User: An arginine stands out in the largely acidic site this antibody Fv faces on alkylphosphonate utilization protein. What does the site want from a binder?

Target: MENLPDCPQCNCKYVYSDGSGLICPECNFEFQPSDVEEKVYKDSNGNILVDGDTVIITQNLKVKGASSSLKKGTKVKNIRLVEPEDGVHDISCKIPGFGAMMLKTSIVKKA

Starting Fv: VH: QITLKESGPTLVKPTQTLTLTCTFSGFFLLIDLGSYSWIRQPPGKALEWLALIFPNDKKFNNPSLKSRLTVTKDTSKNQVVLTMTNMDPVDTATYYCARGRNASGLSYWGQGTLVTVSS VL: DIQMTQSPSSLSTSVGDRVTITCRASQGILPVLAWYQQKPGKAPKLLIYEAKRLRSGVASRFSGSGSGTDFTFTISSLQPEDVATYFCQQSMDEAWTFGQGTKLEIK

Predicted starting complex, target first:
């Protein structure tokens, strides 16, 4: 009814007010409207990603300027989650043989 | 509001092991998604990063000091602990703990604690 | 690991002047780079993250730019309260590093 925020913990859309705060009916998280500043990043399977995670590439990727492609199944360690400039490339990482590059959370899975 | 506070000894003798505790509070999420760092600053000198613990418990130490440093996190106590062995007078510095999330930098810092290493 | 070199090491200028501080990485990095302000006796304060993003609540006269190896921090019009030491910091690699700092004073 009111334009209440999604749950910052589980992204549930059905947050409601009890008069003193906001409550998520899915995970029972209690919060204030001012607490909703963080973005939760998720892999292709919906698992939460955090800085330092290892992820697995779920498809072959052509890398601009590289002589070889990045293969499905490649493990990528020590990722950093970033605000994407293009709306989609939200992982900053280093990959041996390819250097520093950007990936999409939608084409990785948590290892 | 997220807050951090360093605690531990302020005077340590050479060769002793330093143990510092960072106590944190004020999160609004059920799980802590933050990364924690220890940083030191000798009087009048630059900041030096010491150690990092990520939310998934991965740990990294400054390579020039890595054999001397251990960092651990106890989520039940909301604490991050730094242990630094074989202290020397050159290790005299203010020690900070700090918290960041994602690539947003270290948004929250403790006030720091001066540790003096002398006989 | 990646070394960060700031320049200048100190700077003295007038209120209202434009201030530019640079940070050079020893190898190319993605812009997972932050700028901090530190006043005497205080902990550092984050101003800029991801090279160019202004932290909420930080004055708009502060800005950052750059990519690869070369990063720039700018104060568009120096104010008296901006007297401090400024540090850059990279957090892409497994060993995070700070620049050596730039002490900013008003003449």
């Amino acid at each position: 009814m009111e334009n209440l925020p999604d749950c910052p913990q589980c992204n549930c859309k059905y947050v409601y007010s009890d008069g003193s705060g906001l409550i998520c009916p899915e995970c029972n998280f209690e919060f204030q409207p001012s607490d909703v500043e963080e973005k939760v990043y998720k892999d292709s399977n919906g698992n939460i990603l955090v800085d330092g995670d290892t992820v697995i590439i779920t498809q072959n990727l052509k890398v601009k300027g590289a002589s070889s492609s990045l293969k499905k199944g490649t493990k990528v360690k020590n990722i950093r989650l970033v605000e994407p400039e293009d709306g989609v490339h939200d992982i900053s990482c280093k990959i041996p043989g390819f250097g520093a590059m950007m990936l999409k959370t939608s084409i990785v899975k948590k290892a | 509001q997220i807050t951090l506070k360093e605690s531990g000894p302020t005077l340590v003798k050479p060769t002793q092991t330093l143990t510092l505790t960072c106590t944190f509070s004020g999160f609004f999420l059920l799980i802590d998604l933050g990364s924690y760092s220890w940083i030191r600053q000798p009087p009048g000198k630059a900041l030096e990063w010491l150690a990092l613990i990520f939310p998934n418990d991965k740990k990294f130490n400054n390579p020039s000091l890595k054999s001397r440093l251990t960092v651990t996190k106890d989520t039940s106590k909301n604490q991050v602990v730094l242990t630094m062995t074989n202290m020397d007078p050159v290790d005299t510095a203010t020690y900070y703990c700090a918290r960041g999330r994602n690539a947003s930098g270290l948004s929250y810092w403790g006030q720091g604690t001066l540790v003096t290493v002398s006989s | 690991d990646i070394q960060m070199t700031q320049s200048p090491s100190s700077l003295s200028t007038s209120v209202g002047d434009r201030v530019t501080i640079t940070c050079r990485a020893s190898q190319g990095i993605l812009p997972v780079l932050a700028w901090y302000q530190q006043k005497p006796g205080k902990a550092p304060k984050l101003l800029i993250y991801e090279a160019k993003r202004l932290r909420s609540g930080v004055a708009s006269r502060f800005s950052g730019s750059g990519s690869g190896t070369d990063f720039t921090f700018t104060i568009s019009s120096l104010q008296p309260e901006d007297v401090a030491t400024y540090f850059c910091q990279q957090s892409m690699d497994e060993a995070w590093t700070f620049g050596q700092g730039t002490k900013l004073e008003i003449k």

Model: That arginine, R80, meets both antibody chains. H: and L: mark heavy- and light-chain residues, target residues have no prefix, and numbering is sequential along each chain. All structures and binding effects here are computed, not measured. Each variant is built on and compared with the reference, the best design so far.

User: H:L30 touches Q9, while H:N102 contacts Y41, L81 and, through its backbone, R80. Is H:L30I+H:N102H a stronger or weaker binder than the reference?

Model: Neither; it is predicted to bind equivalently. Isoleucine adds F29, histidine keeps only Y41, and H:A103 loses its backbone hydrogen bond to L81. Gains and losses may cancel.

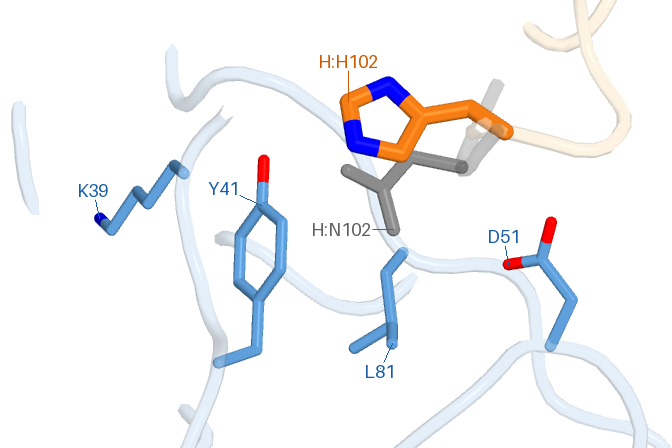
H:N102H near K39, Y41, D51 and L81, with the old side chain gray, the new one orange and target residues blue. In every panel, a dashed line is a polar contact in that particular model; only those that persist from model to model count as bonds in the text.

User: L:S91 hydrogen-bonds to R80 through both backbone and side chain. If I introduce L:S91N, does binding go down?

Model: No, predicted binding holds steady. Only the backbone bond remains, suggesting that the serine hydroxyl is dispensable.

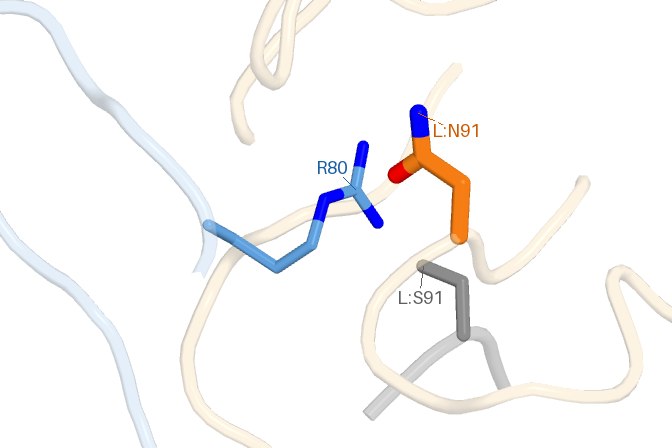
L:S91N beside R80.

User: H:F60 rests against N78, and H:N102 against Y41 and L81. Does H:F60L+H:N102P bind more tightly than the reference?

Model: No, less tightly in the predictions. Leucine leaves N78, proline sits against D51 and R80, and the H:A103 bond to L81 disappears. Proline may distort the loop backbone, though either substitution could be responsible.

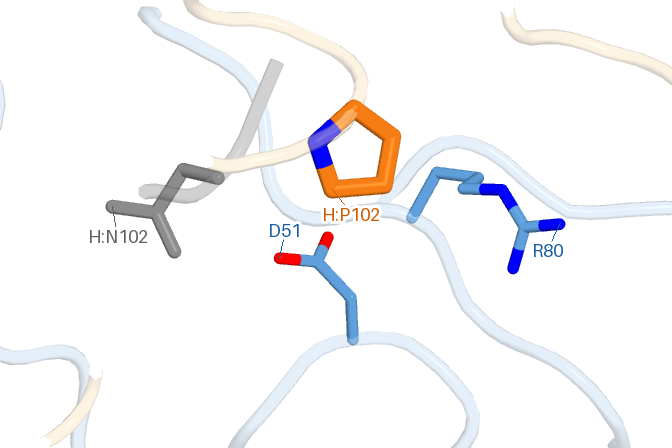
H:N102P near D51 and R80, with the old binder laid onto the new pose.

User: H:N102 and L:S91 both hydrogen-bond to R80. How would you describe the impact of H:N102V+L:S91G?

Model: Negligible, by prediction. Valine only grazes E37, but glycine keeps the backbone bond to R80, and H:F54 gains contact with that arginine, perhaps compensating.

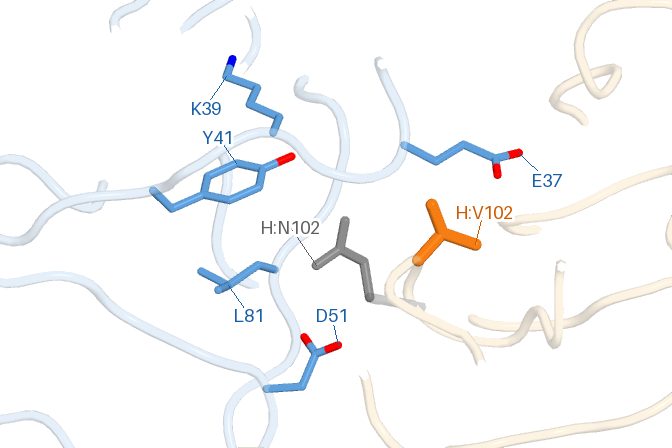
H:N102V with E37, K39, Y41, D51 and L81.

User: H:F54 lies against D51 and G52. Does H:F54K make a stronger binder or a weaker one?

Model: Neither, as modelled. The pose shifts, and lysine hydrogen-bonds to N78 but approaches the positive R80, so repulsion may offset the new bond.

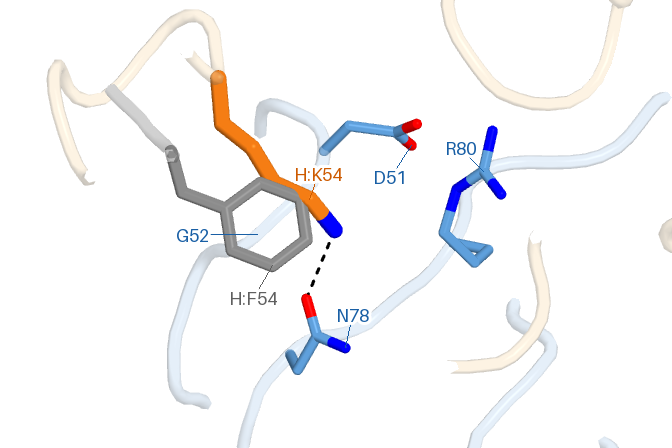
H:F54K with D51, G52, N78 and R80.

User: So if I introduce H:F60W, where phenylalanine touches N78, does binding drop?

Model: No, it is expected to hold. The larger ring reaches both N78 and R80, while H:N102 and L:S91 each lose a hydrogen bond to R80, plausibly an even trade.

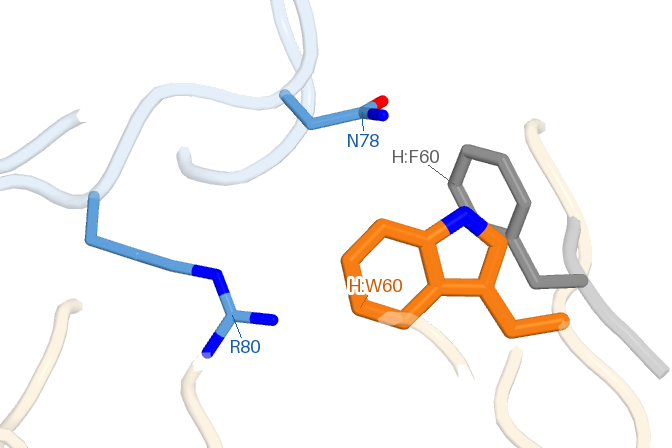
H:F60W beside N78 and R80.

User: H:S104, in CDR-H3, has no lasting target contact. Does H:S104R bind more tightly?

Model: Yes, it is predicted to, and it becomes the reference. Arginine lies against V36 and E37 and forms a salt bridge with E83. Its length and positive charge probably suit an acidic patch that serine cannot reach.

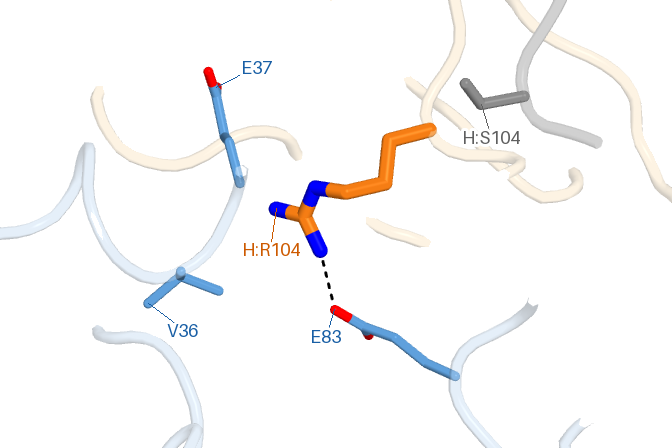
H:S104R with V36, E37 and E83.

User: H:A103 pairs backbones with L81 and touches V82, while H:S107 brushes E37. What is the impact of H:A103K+H:S107R?

Model: Strongly negative, by prediction. No reliable bound arrangement emerges, so contacts cannot explain it. Lysine might crowd the snug position beside the target strand, but neither substitution is tested alone.

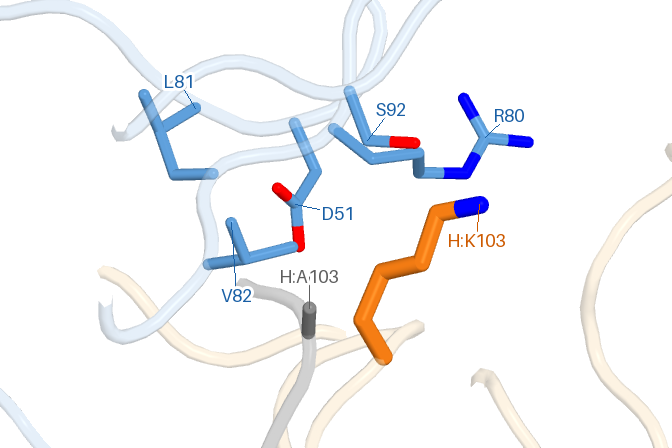
H:A103K with D51, R80, L81, V82 and S92.

User: L:M92, in CDR-L3, leans on K94 and A100. Is L:M92F stronger or weaker than the reference?

Model: Neither; computed binding is about equal, so the reference stays. Phenylalanine keeps both contacts and adds C93, while L:W96 leaves R80. Either hydrophobic side chain seems to fit.

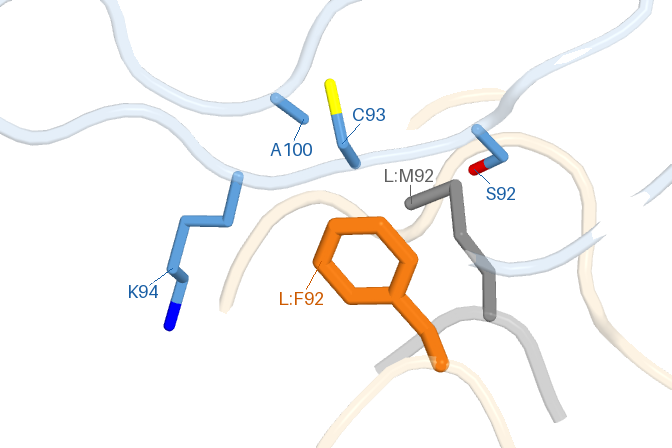
L:M92F with S92, C93, K94 and A100.

User: H:R104 contacts V36, E37 and E83. If I introduce H:R104T, does binding go down?

Model: Yes, predicted binding drops. Threonine, like serine, makes no stable contact, which supports the inference that reach and charge matter here. Arginine stays.

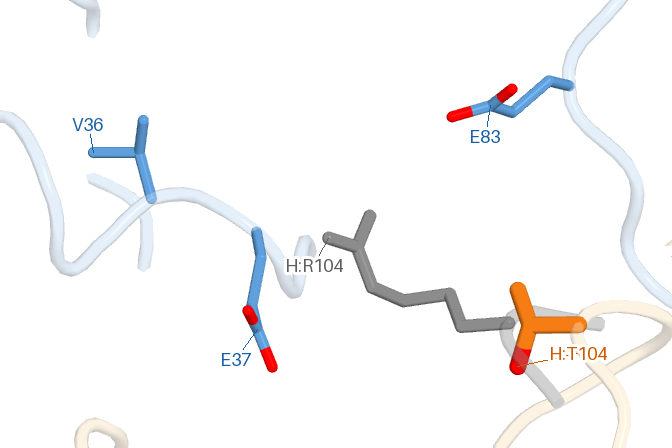
H:R104T with V36, E37 and E83.

User: H:N102 now touches K39 as well as Y41, R80 and L81, and H:S107 skims E37. Does H:N102Q+H:S107D bind more tightly?

Model: No, far less tightly in the model. Glutamine makes only a backbone hydrogen bond to D51, aspartate has no lasting contact, and H:R104 and H:Y108 lose contacts with E37. Repulsion between aspartate and E37 is plausible, though its effect cannot be separated from glutamine's.

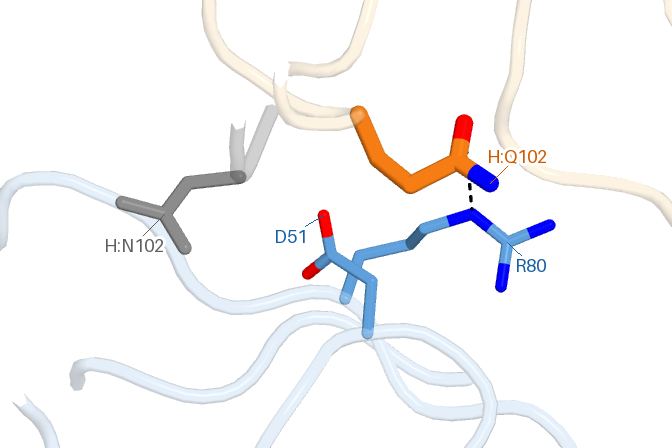
H:N102Q near D51 and R80, with the old binder laid onto the new pose.

User: H:F28, in CDR-H1, no longer holds a steady contact, and L:M92 touches K94 and A100. How does H:F28S+L:M92F affect binding?

Model: Positively, the predictions say, and both substitutions enter the reference. Serine makes no steady contact either, and phenylalanine keeps methionine's partners, so the contacts do not explain the gain. Since L:M92F alone is neutral, H:F28S appears to matter, by itself or in combination.

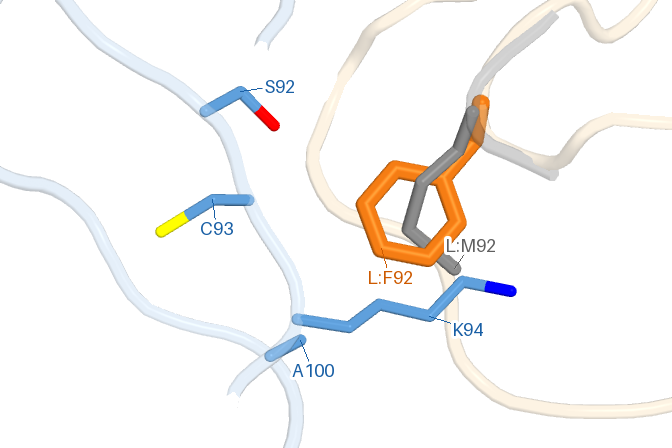
L:M92F beside S92, C93, K94 and A100.

User: H:Y108, in CDR-H3, only just reaches E37. Is H:Y108W stronger or weaker?

Model: Neither; predicted binding is equivalent. Tryptophan finds no stable partner, and the light chain's added contacts with S92 and R80 bring no clear benefit. The position seems peripheral.

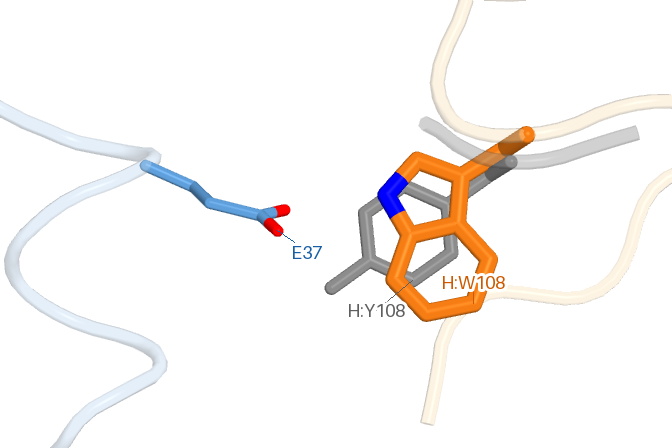
H:Y108W near E37.

User: L:S91 still makes both kinds of bond to R80. Does binding fall with L:S91R?

Model: No, it holds steady as modelled. The light chain gains contacts while CDR-H2 loses some. The backbone bond to R80 survives, as with asparagine and glycine, which probably explains why such different side chains are tolerated.

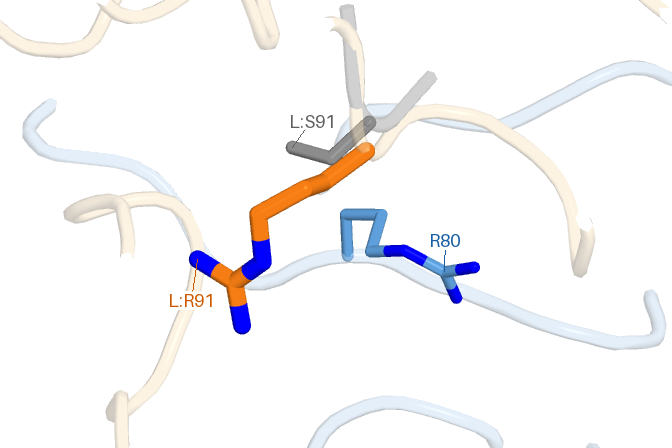
L:S91R beside R80.

User: H:P55, in CDR-H2, sits against V50. Does H:P55A bind more tightly than the reference?

Model: Yes, more tightly by prediction, and it is carried forward. Alanine still touches V50, while new packing appears between H:L33 and I48, H:N56 and V50, and H:F60 and N78. Removing proline's rigid ring may let the neighboring residues settle against the target.

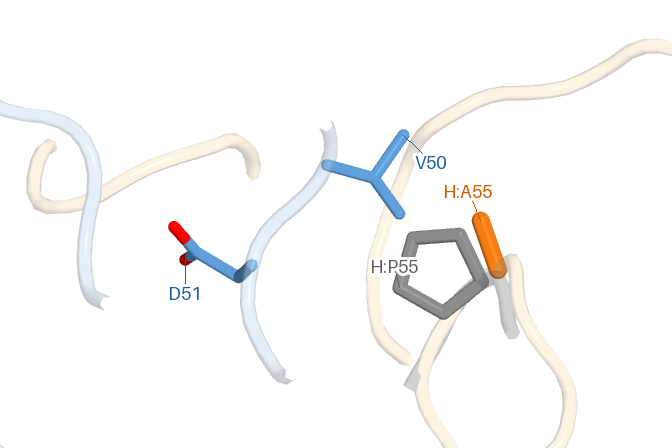
H:P55A with V50 and D51.

User: Which design is best overall?

Model: H:F28S+H:P55A+H:S104R+L:M92F, which is predicted to bind far better than the start and has a confidently modelled interface.

Its sequence: VH: QITLKESGPTLVKPTQTLTLTCTFSGFSLLIDLGSYSWIRQPPGKALEWLALIFANDKKFNNPSLKSRLTVTKDTSKNQVVLTMTNMDPVDTATYYCARGRNARGLSYWGQGTLVTVSS VL: DIQMTQSPSSLSTSVGDRVTITCRASQGILPVLAWYQQKPGKAPKLLIYEAKRLRSGVASRFSGSGSGTDFTFTISSLQPEDVATYFCQQSFDEAWTFGQGTKLEIK

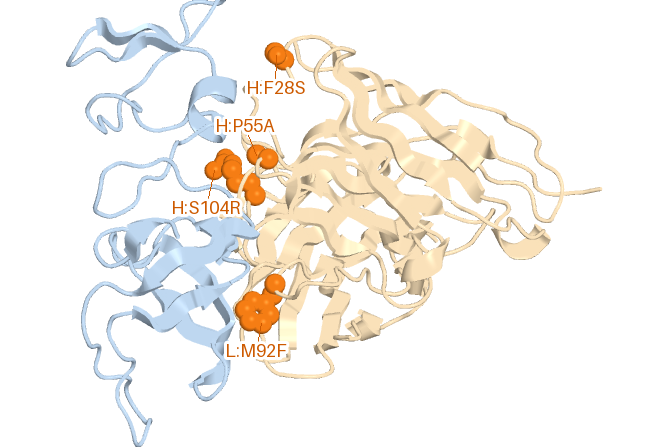
The final complex, with the target pale blue, the binder pale orange and side chains that differ from the start as orange spheres.

User: So what does this target want from a binder?

Model: The predictions favor long, positive side chains facing its glutamates. H:R104 at E83 has the best support, since serine and threonine both fare worse. The model also pairs H:R99 and H:R101 with E38, L:R55 with E37, L:R53 with E83 and L:K52 with E85, though those positions are not varied.

At the center, H:N102, H:A103 and L:S91 hold R80 and L81 largely through backbone bonds, and L:S91 accepts diverse replacements. Around them, the favored design has hydrophobic packing from H:L33 at I48 and V50 and from L:L30 at M101 and M102, alanine rather than proline at H:55, and phenylalanine at L:92 together with serine at H:28.

The predictions argue against proline or glutamine at H:102, lysine at H:103, aspartate or arginine at H:107 and leucine at H:60, although each of those warnings comes from a paired substitution.